Client: The target is an Arm DNA-binding domain-containing protein from Bacteroidota, possibly a single domain of it.

Target sequence: MLEKNLSLNFFLKGSKKDSNSRYVYLRITIDGICKETSISYKWDLTRWNQKSERAIGNKEDAKILNLHLDSIVSKIHQYKLVLLNTDKTLSIEPLMNFIKGNSEEKPRVLVEFQKHNDEMLKLVPREFAPATHKRYVTARSHVAEFIQRKYKRDDFELRELNYEFIVSYELDMQIKTAH

Starting minibinder: DEEEDEEEIKEIFEKLLKAVREGASEEELDKIFDKGKKKLEEMIKKAKKKLKDDDDDDDEDKDRRSRLQAAKLPRLAGQLRMMEALYAIALAQQ

The two are predicted to dock like this:
Amino acid sequence: MLEKNLSLNFFLKGSKKDSNSRYVYLRITIDGICKETSISYKWDLTRWNQKSERAIGNKEDAKILNLHLDSIVSKIHQYKLVLLNTDKTLSIEPLMNFIKGNSEEKPRVLVEFQKHNDEMLKLVPREFAPATHKRYVTARSHVAEFIQRKYKRDDFELRELNYEFIVSYELDMQIKTAH
Amino acid sequence: DEEEDEEEIKEIFEKLLKAVREGASEEELDKIFDKGKKKLEEMIKKAKKKLKDDDDDDDEDKDRRSRLQAAKLPRLAGQLRMMEALYAIALAQQ
Repeated sequence: MLEKNLSLNFFLKGSKKDSNSRYVYLRITIDGICKETSISYKWDLTRWNQKSERAIGNKEDAKILNLHLDSIVSKIHQYKLVLLNTDKTLSIEPLMNFIKGNSEEKPRVLVEFQKHNDEMLKLVPREFAPATHKRYVTARSHVAEFIQRKYKRDDFELRELNYEFIVSYELDMQIKTAH
Repeated sequence: DEEEDEEEIKEIFEKLLKAVREGASEEELDKIFDKGKKKLEEMIKKAKKKLKDDDDDDDEDKDRRSRLQAAKLPRLAGQLRMMEALYAIALAQQ
């Protein structure tokens, strides 16, 4: 069994001058060695309980964040168990790489859309008209606004997409046009 | 018929959603997208034609029908924009 002390702490960091908006960070401590990393999640500091290290309230966005934090903790413990089962030592730098790799390996809607638009731009004007690229830039913007309006989120994972997302977008476009 | 058109569009969206989650060849994506784009453009053209035909009528029932038909265009445009988005995202997965 591994007897090394592993400590995980979530906290808010990255204060900007004029807002309550912060980024959620994870601090990892193994045998007194400490490193921090962003989990790339914005949150309102007035809706955060540092004693519980979790979001306050029962609104959907708070529940989603808390589930995400729980998932990160679960994945780290699973990683630790794998190391134990293969007689490998738990150390800070490989764990940091594991955490960063897991976060980066889940493709997100707006990230992938931006990748497409950037690749298209490289081929303007030879393969695509400038107006075509502009249309896709506008399309991405509309999707981002919809995600923010409906779900109060910065982005969506590709695996979360379903037909209900499509229907909700259609309804949002109808409401937006009616005004 | 409009119910058949709606079901065809739903099927195309489900194929695109599957492609986004699981991947698909560029050739398969192009086929799905081209079919869906053409279908939506046809539906938009029909909706615009019905709006123009209704415009020449003084009937109060026509006024209600005109409002319902006018509401179709933003919905169809939204579907076309979402279809373009899913296509772009699926291509980026390549």

Consultant: All structures and binding outcomes here are computational predictions, not measurements.

Client: What does the replacement F13I do in the binder's first helix?

Consultant: It is predicted to weaken binding greatly. Isoleucine still meets the target's Y163 and I166, as phenylalanine does, but binder R21 loses target R159, and binder R75 loses its salt bridge to target E170. Branching close to the backbone may fit poorly here and shift the binder.

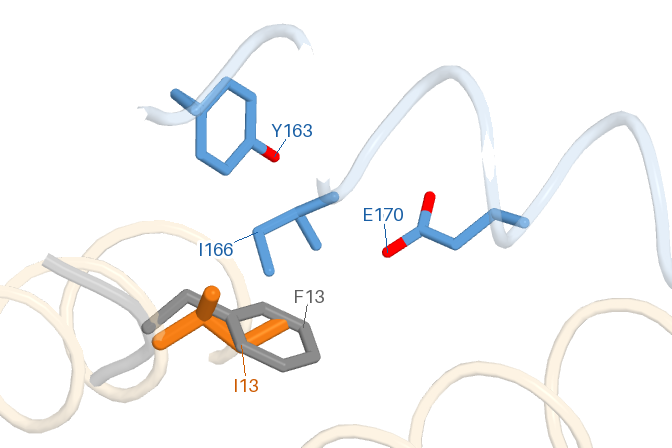
F13I near target Y163, I166 and E170, with the old side chain gray, the new one orange and target residues blue. In every panel, a dashed line is a polar contact in that particular model; the text follows the consensus of the predictions, so the two can differ.

Client: And A88V, in the third helix?

Consultant: Computed binding goes down. Both residues nestle against the target's F113, H116 and Y136, but with valine present, neighboring binder I89 loses F113. The space probably has little room beyond alanine's methyl group.

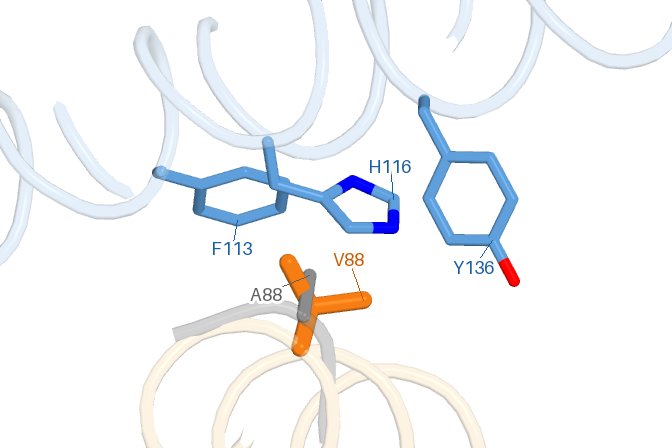
A88V with target F113, H116 and Y136.

Client: What about M82Q, on the same helix?

Consultant: That is predicted to weaken binding. Methionine lies against the target's F165, I166 and Y169. Glutamine keeps Y169 and hydrogen-bonds to the backbone of I166, but gives up the other packing, while binder P74, R75 and A88 also lose contacts. A polar amide seems a poor trade for methionine in this greasy patch.

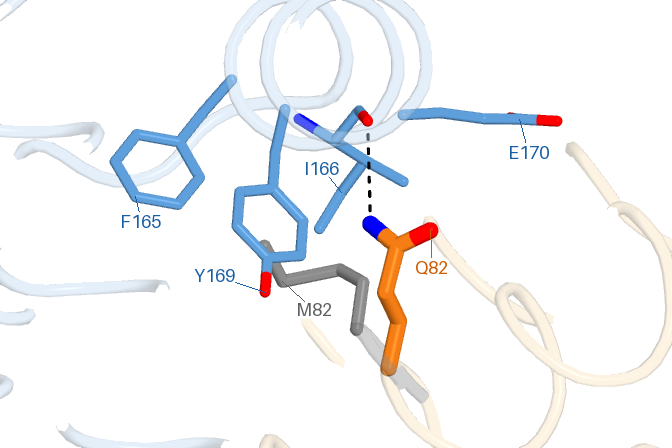
M82Q with target F165, I166, Y169 and E170.

Client: How does Y87I fare?

Consultant: Computed binding drops. This third-helix tyrosine only grazes target Y136, and isoleucine has no lasting contact with the target. Binder R21 also loses target R159. Such small changes don't explain the result well, though the ring might help support the binder's own fold.

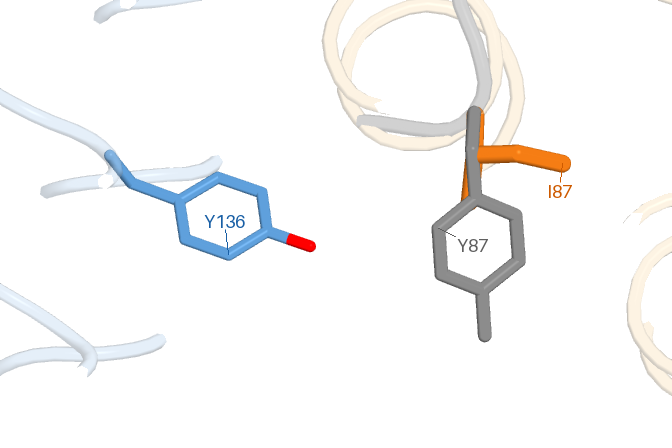
Y87I with target Y136.

Client: Back in the first helix, what happens with K10L?

Consultant: Predicted binding weakens sharply. Lysine rests against target Y163, whereas the leucine design has no reliable bound arrangement, so its contacts can't be described. Perhaps the position needs a side chain that can lie along the ring while offering a polar tip to water.

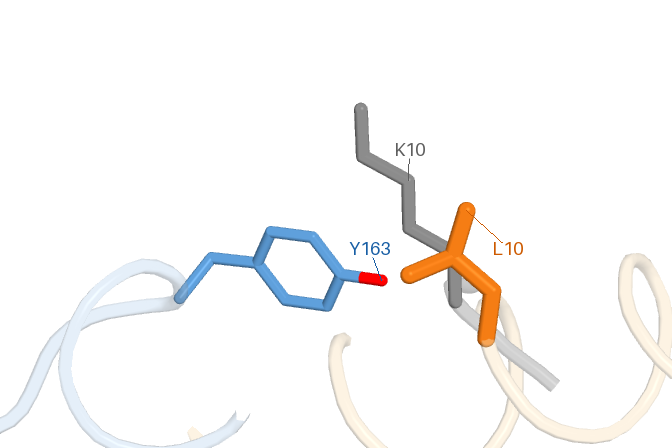
K10L with target Y163.

Client: What does A88K do?

Consultant: It brings a large fall in computed binding, and the binder's placement becomes uncertain. Alanine tucks among the target's F113, H116 and Y136, where a long, charged lysine would presumably be crowded and partly cut off from water.

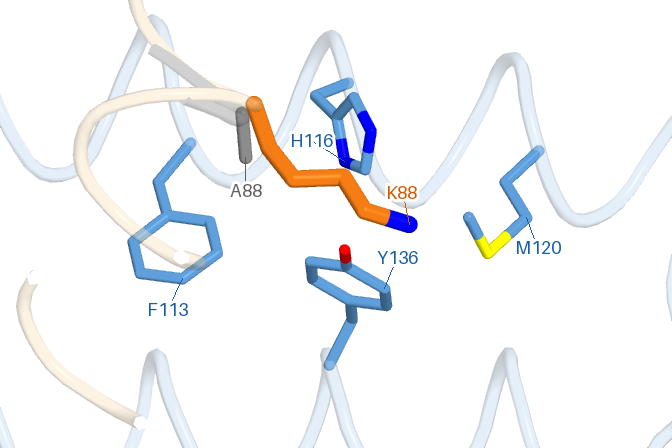
A88K, laid onto the earlier design's pose, with target F113, H116, M120 and Y136.

Client: And L17F, in the first helix?

Consultant: This design is predicted to bind much more weakly. Phenylalanine touches the same target residues as leucine: L161, N162, Y163 and I166. The contacts alone don't account for the drop, but a broad, rigid ring may be too bulky for the site.

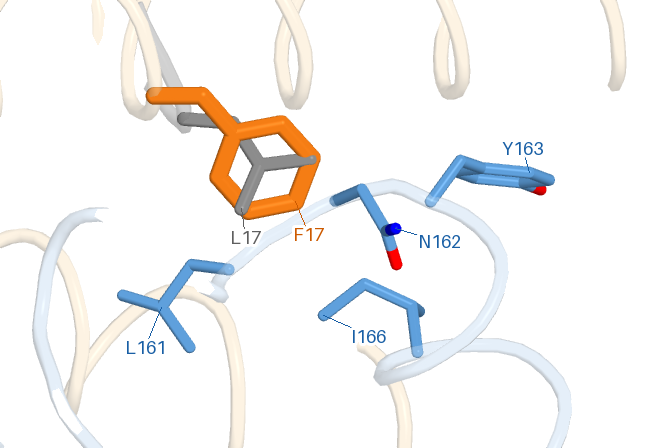
L17F with target L161, N162, Y163 and I166.

Client: What comes of R75Q, in the third helix?

Consultant: Computed binding is essentially unchanged, so the starting design remains the incumbent. Glutamine keeps arginine's contact with target Q174 but loses the salt bridge to E170. That charge pair apparently adds little, as often happens where water competes for both partners.

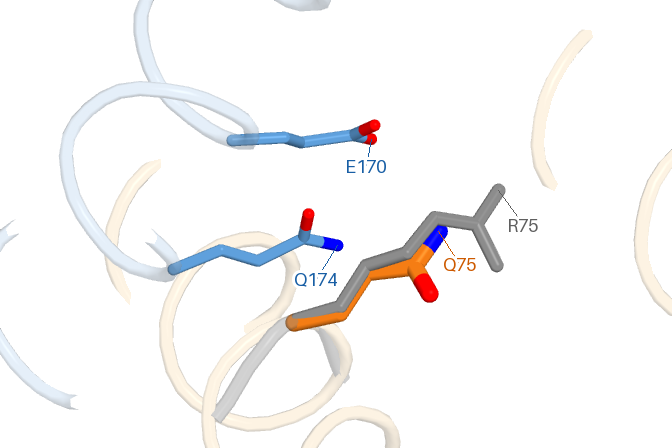
R75Q with target E170 and Q174.

Client: How about L17T?

Consultant: It is predicted to weaken binding. Threonine retains target I166 but lets go of L161, N162 and Y163. Binder V20 picks up L161, apparently without making up the difference. A short, partly polar side chain probably leaves this site underfilled.

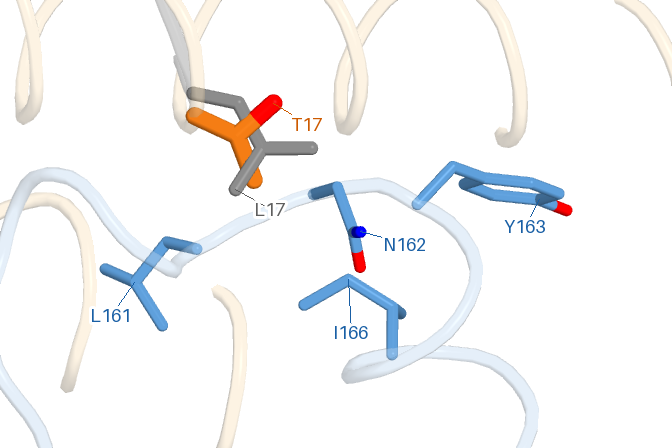
L17T with target L161, N162, Y163 and I166.

Client: One helical turn along, what does R21K do?

Consultant: Computed binding goes up, and this design becomes the incumbent. Lysine preserves arginine's contact with target R159 and its hydrogen bond to the backbone of L161, and now also nestles against L161. The slimmer tip may settle more closely into this loop. Elsewhere, binder R81 no longer sits near the target's similarly charged R135, which could also help.

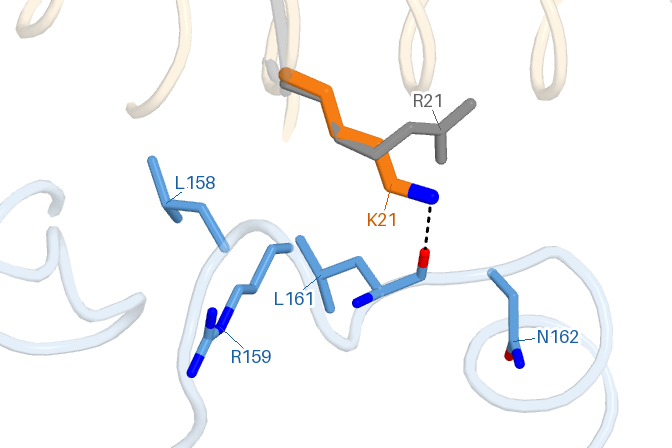
R21K with target L158, R159, L161 and N162.

Client: With K21 carried forward, what about A92Y, near the end of the third helix?

Consultant: Predicted binding falls steeply. Alanine sits against the target's E112 and H116; tyrosine keeps H116 but trades E112 for K115 and E119. Binder I89 gains contacts, yet K21, L86 and Q93 each lose a partner, and binder K37 approaches the positive target R135. The large ring seems to push the helix out of its seat.

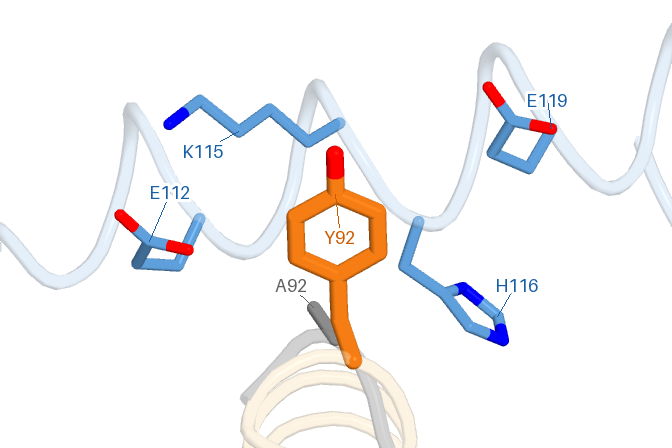
A92Y with target E112, K115, H116 and E119.

Client: And L86F, on that helix too?

Consultant: It is predicted to weaken binding substantially. Leucine touches target I166, and phenylalanine adds L161, but binder A92 loses target H116. The extra bulk may wedge the surfaces apart, so reaching another hydrophobic residue need not mean a better fit.

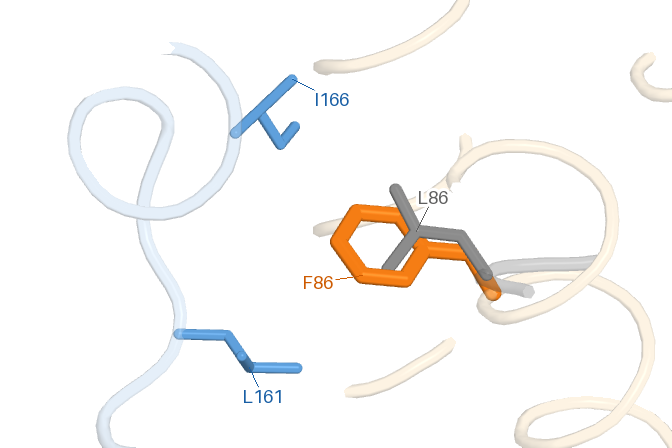
L86F with target L161 and I166.

Client: What happens with E84N?

Consultant: Computed binding holds about level, and the incumbent stays. In the incumbent, this third-helix glutamate only brushes the target's R135 and Y136; asparagine brushes Y136 alone. With so little contact, the negative charge appears dispensable.

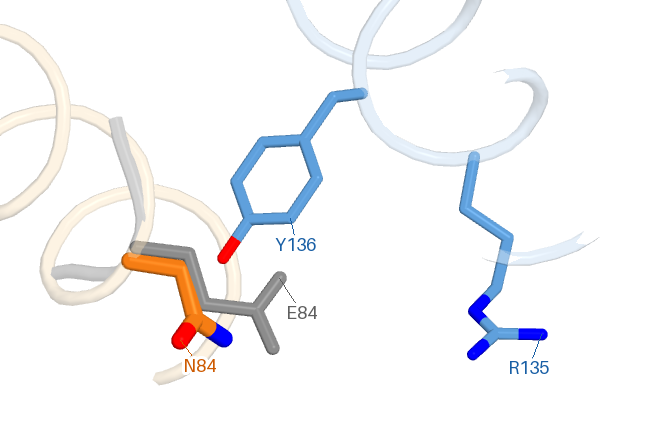
E84N with target R135 and Y136.

Client: What does F13L give?

Consultant: There is no appreciable change in predicted binding, and it isn't kept. Leucine holds target I166 and loses Y163, which binder E14 now touches. An aromatic ring therefore seems unnecessary. Since isoleucine is the same size and fares much worse, shape probably matters: leucine, like phenylalanine, branches farther from the backbone.

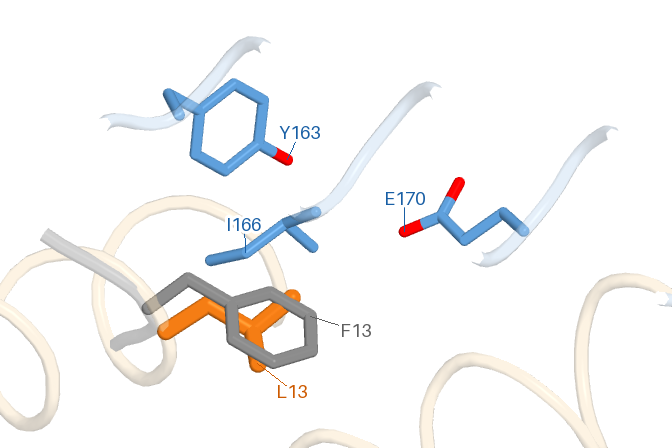
F13L with target Y163, I166 and E170.

Client: How does A88E compare with the incumbent?

Consultant: Computed binding goes far down. Glutamate keeps alanine's neighbors, target F113, H116 and Y136, and even hydrogen-bonds to the latter two. However, binder K21 loses target R159, A92 loses H116, and Q93 loses E112. Taken with valine and lysine, this suggests that extra size is the shared problem, with a buried charge possibly adding to the cost.

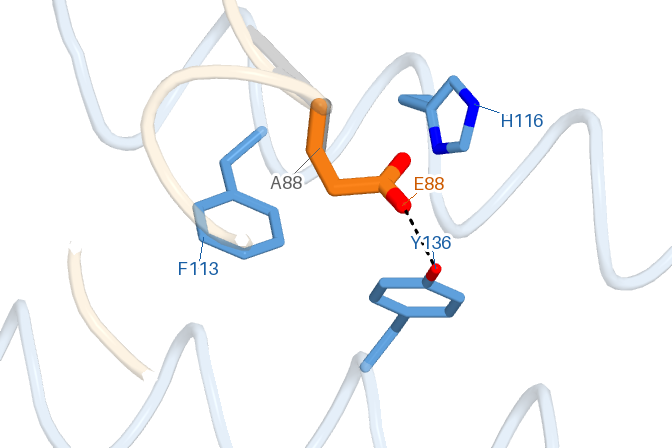
A88E with target F113, H116 and Y136.

Client: And K10Q?

Consultant: Predicted binding stays much the same, so lysine remains. Glutamine lies against target Y163 just as lysine does. The positive charge looks optional, and the contrast with leucine fits a preference for a flexible side chain with a polar end.

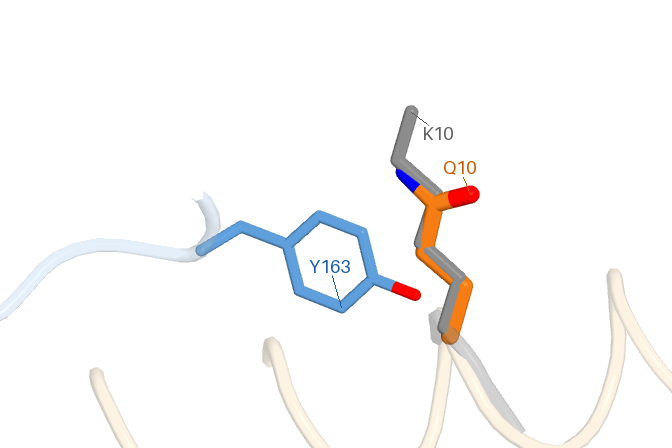
K10Q with target Y163.

Client: What about L17I?

Consultant: It leaves computed binding roughly where it is and doesn't displace the incumbent. Isoleucine keeps the target's L161, N162 and I166 but loses Y163, and binder L86 slips off I166. Alongside phenylalanine and threonine, this points to a site that wants a hydrophobic side chain of about leucine's size.

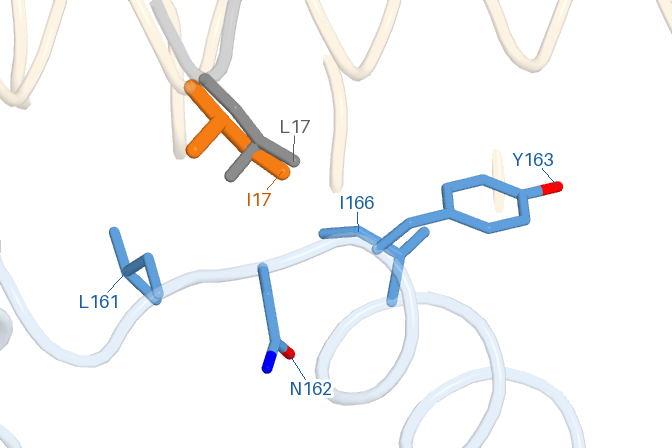
L17I with target L161, N162, Y163 and I166.

Client: What does R81E do, in the third helix?

Consultant: It is predicted to strengthen binding, making this design the incumbent. Arginine only skims the target's H142, Y169 and M173. Glutamate settles against A139 and H142 and hydrogen-bonds to H142 and Y169. Its shorter reach and carboxylate likely suit those hydrogen-bond donors, and a negative charge may be more comfortable with target R135 in the vicinity.

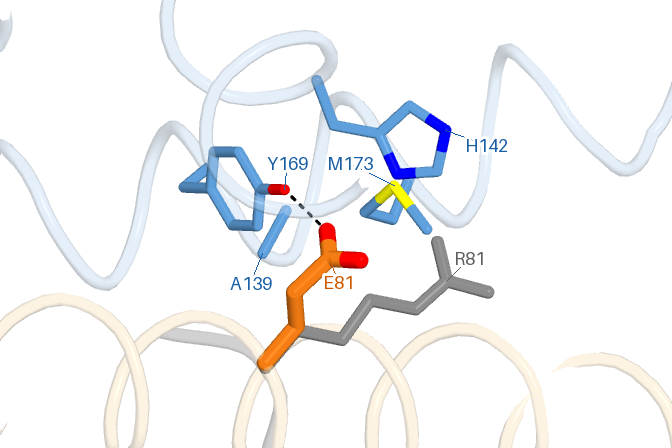
R81E with target A139, H142, Y169 and M173.

Client: Which design comes out best overall?

Consultant: The one carrying R21K and R81E. It is predicted to bind far more strongly than the starting design, and its interface is modelled with confidence.

Final sequence: DEEEDEEEIKEIFEKLLKAVKEGASEEELDKIFDKGKKKLEEMIKKAKKKLKDDDDDDDEDKDRRSRLQAAKLPRLAGQLEMMEALYAIALAQQ

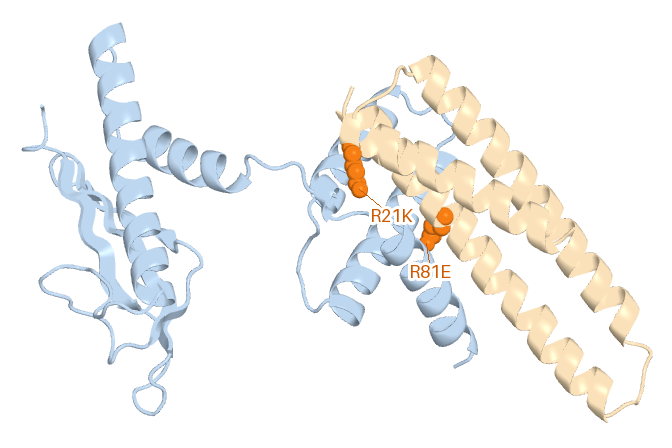
The final complex, with the target pale blue, the binder pale orange and the side chains that differ from the start as orange spheres.

Client: So what does this target want from a binder?

Consultant: The predictions favor a close, largely hydrophobic fit from the first and third helices. Against the target's L161 to I166 stretch, they favor phenylalanine or leucine at binder position 13, leucine or isoleucine at 17, and leucine at 86. Methionine suits position 82, against target F165, I166 and Y169. Alanine is preferred at 88 and 92, where the binder passes close to target H116 and its neighbors.

Around that core, they favor well-placed polar groups: lysine at binder 21 for the backbone of target L161, glutamate at 81 for target H142 and Y169, and lysine or glutamine at 10 beside target Y163. Binder positions 75 and 84 tolerate a neutral amide, while tyrosine is better retained at 87, for unclear reasons.

They argue against enlarging binder 88 or 92, aromatic rings at 17 or 86, threonine at 17, glutamine at 82, isoleucine at 13 and leucine at 10. Extra contacts or hydrogen bonds seem to raise predicted binding only when the side chain fits without unsettling the rest of the interface.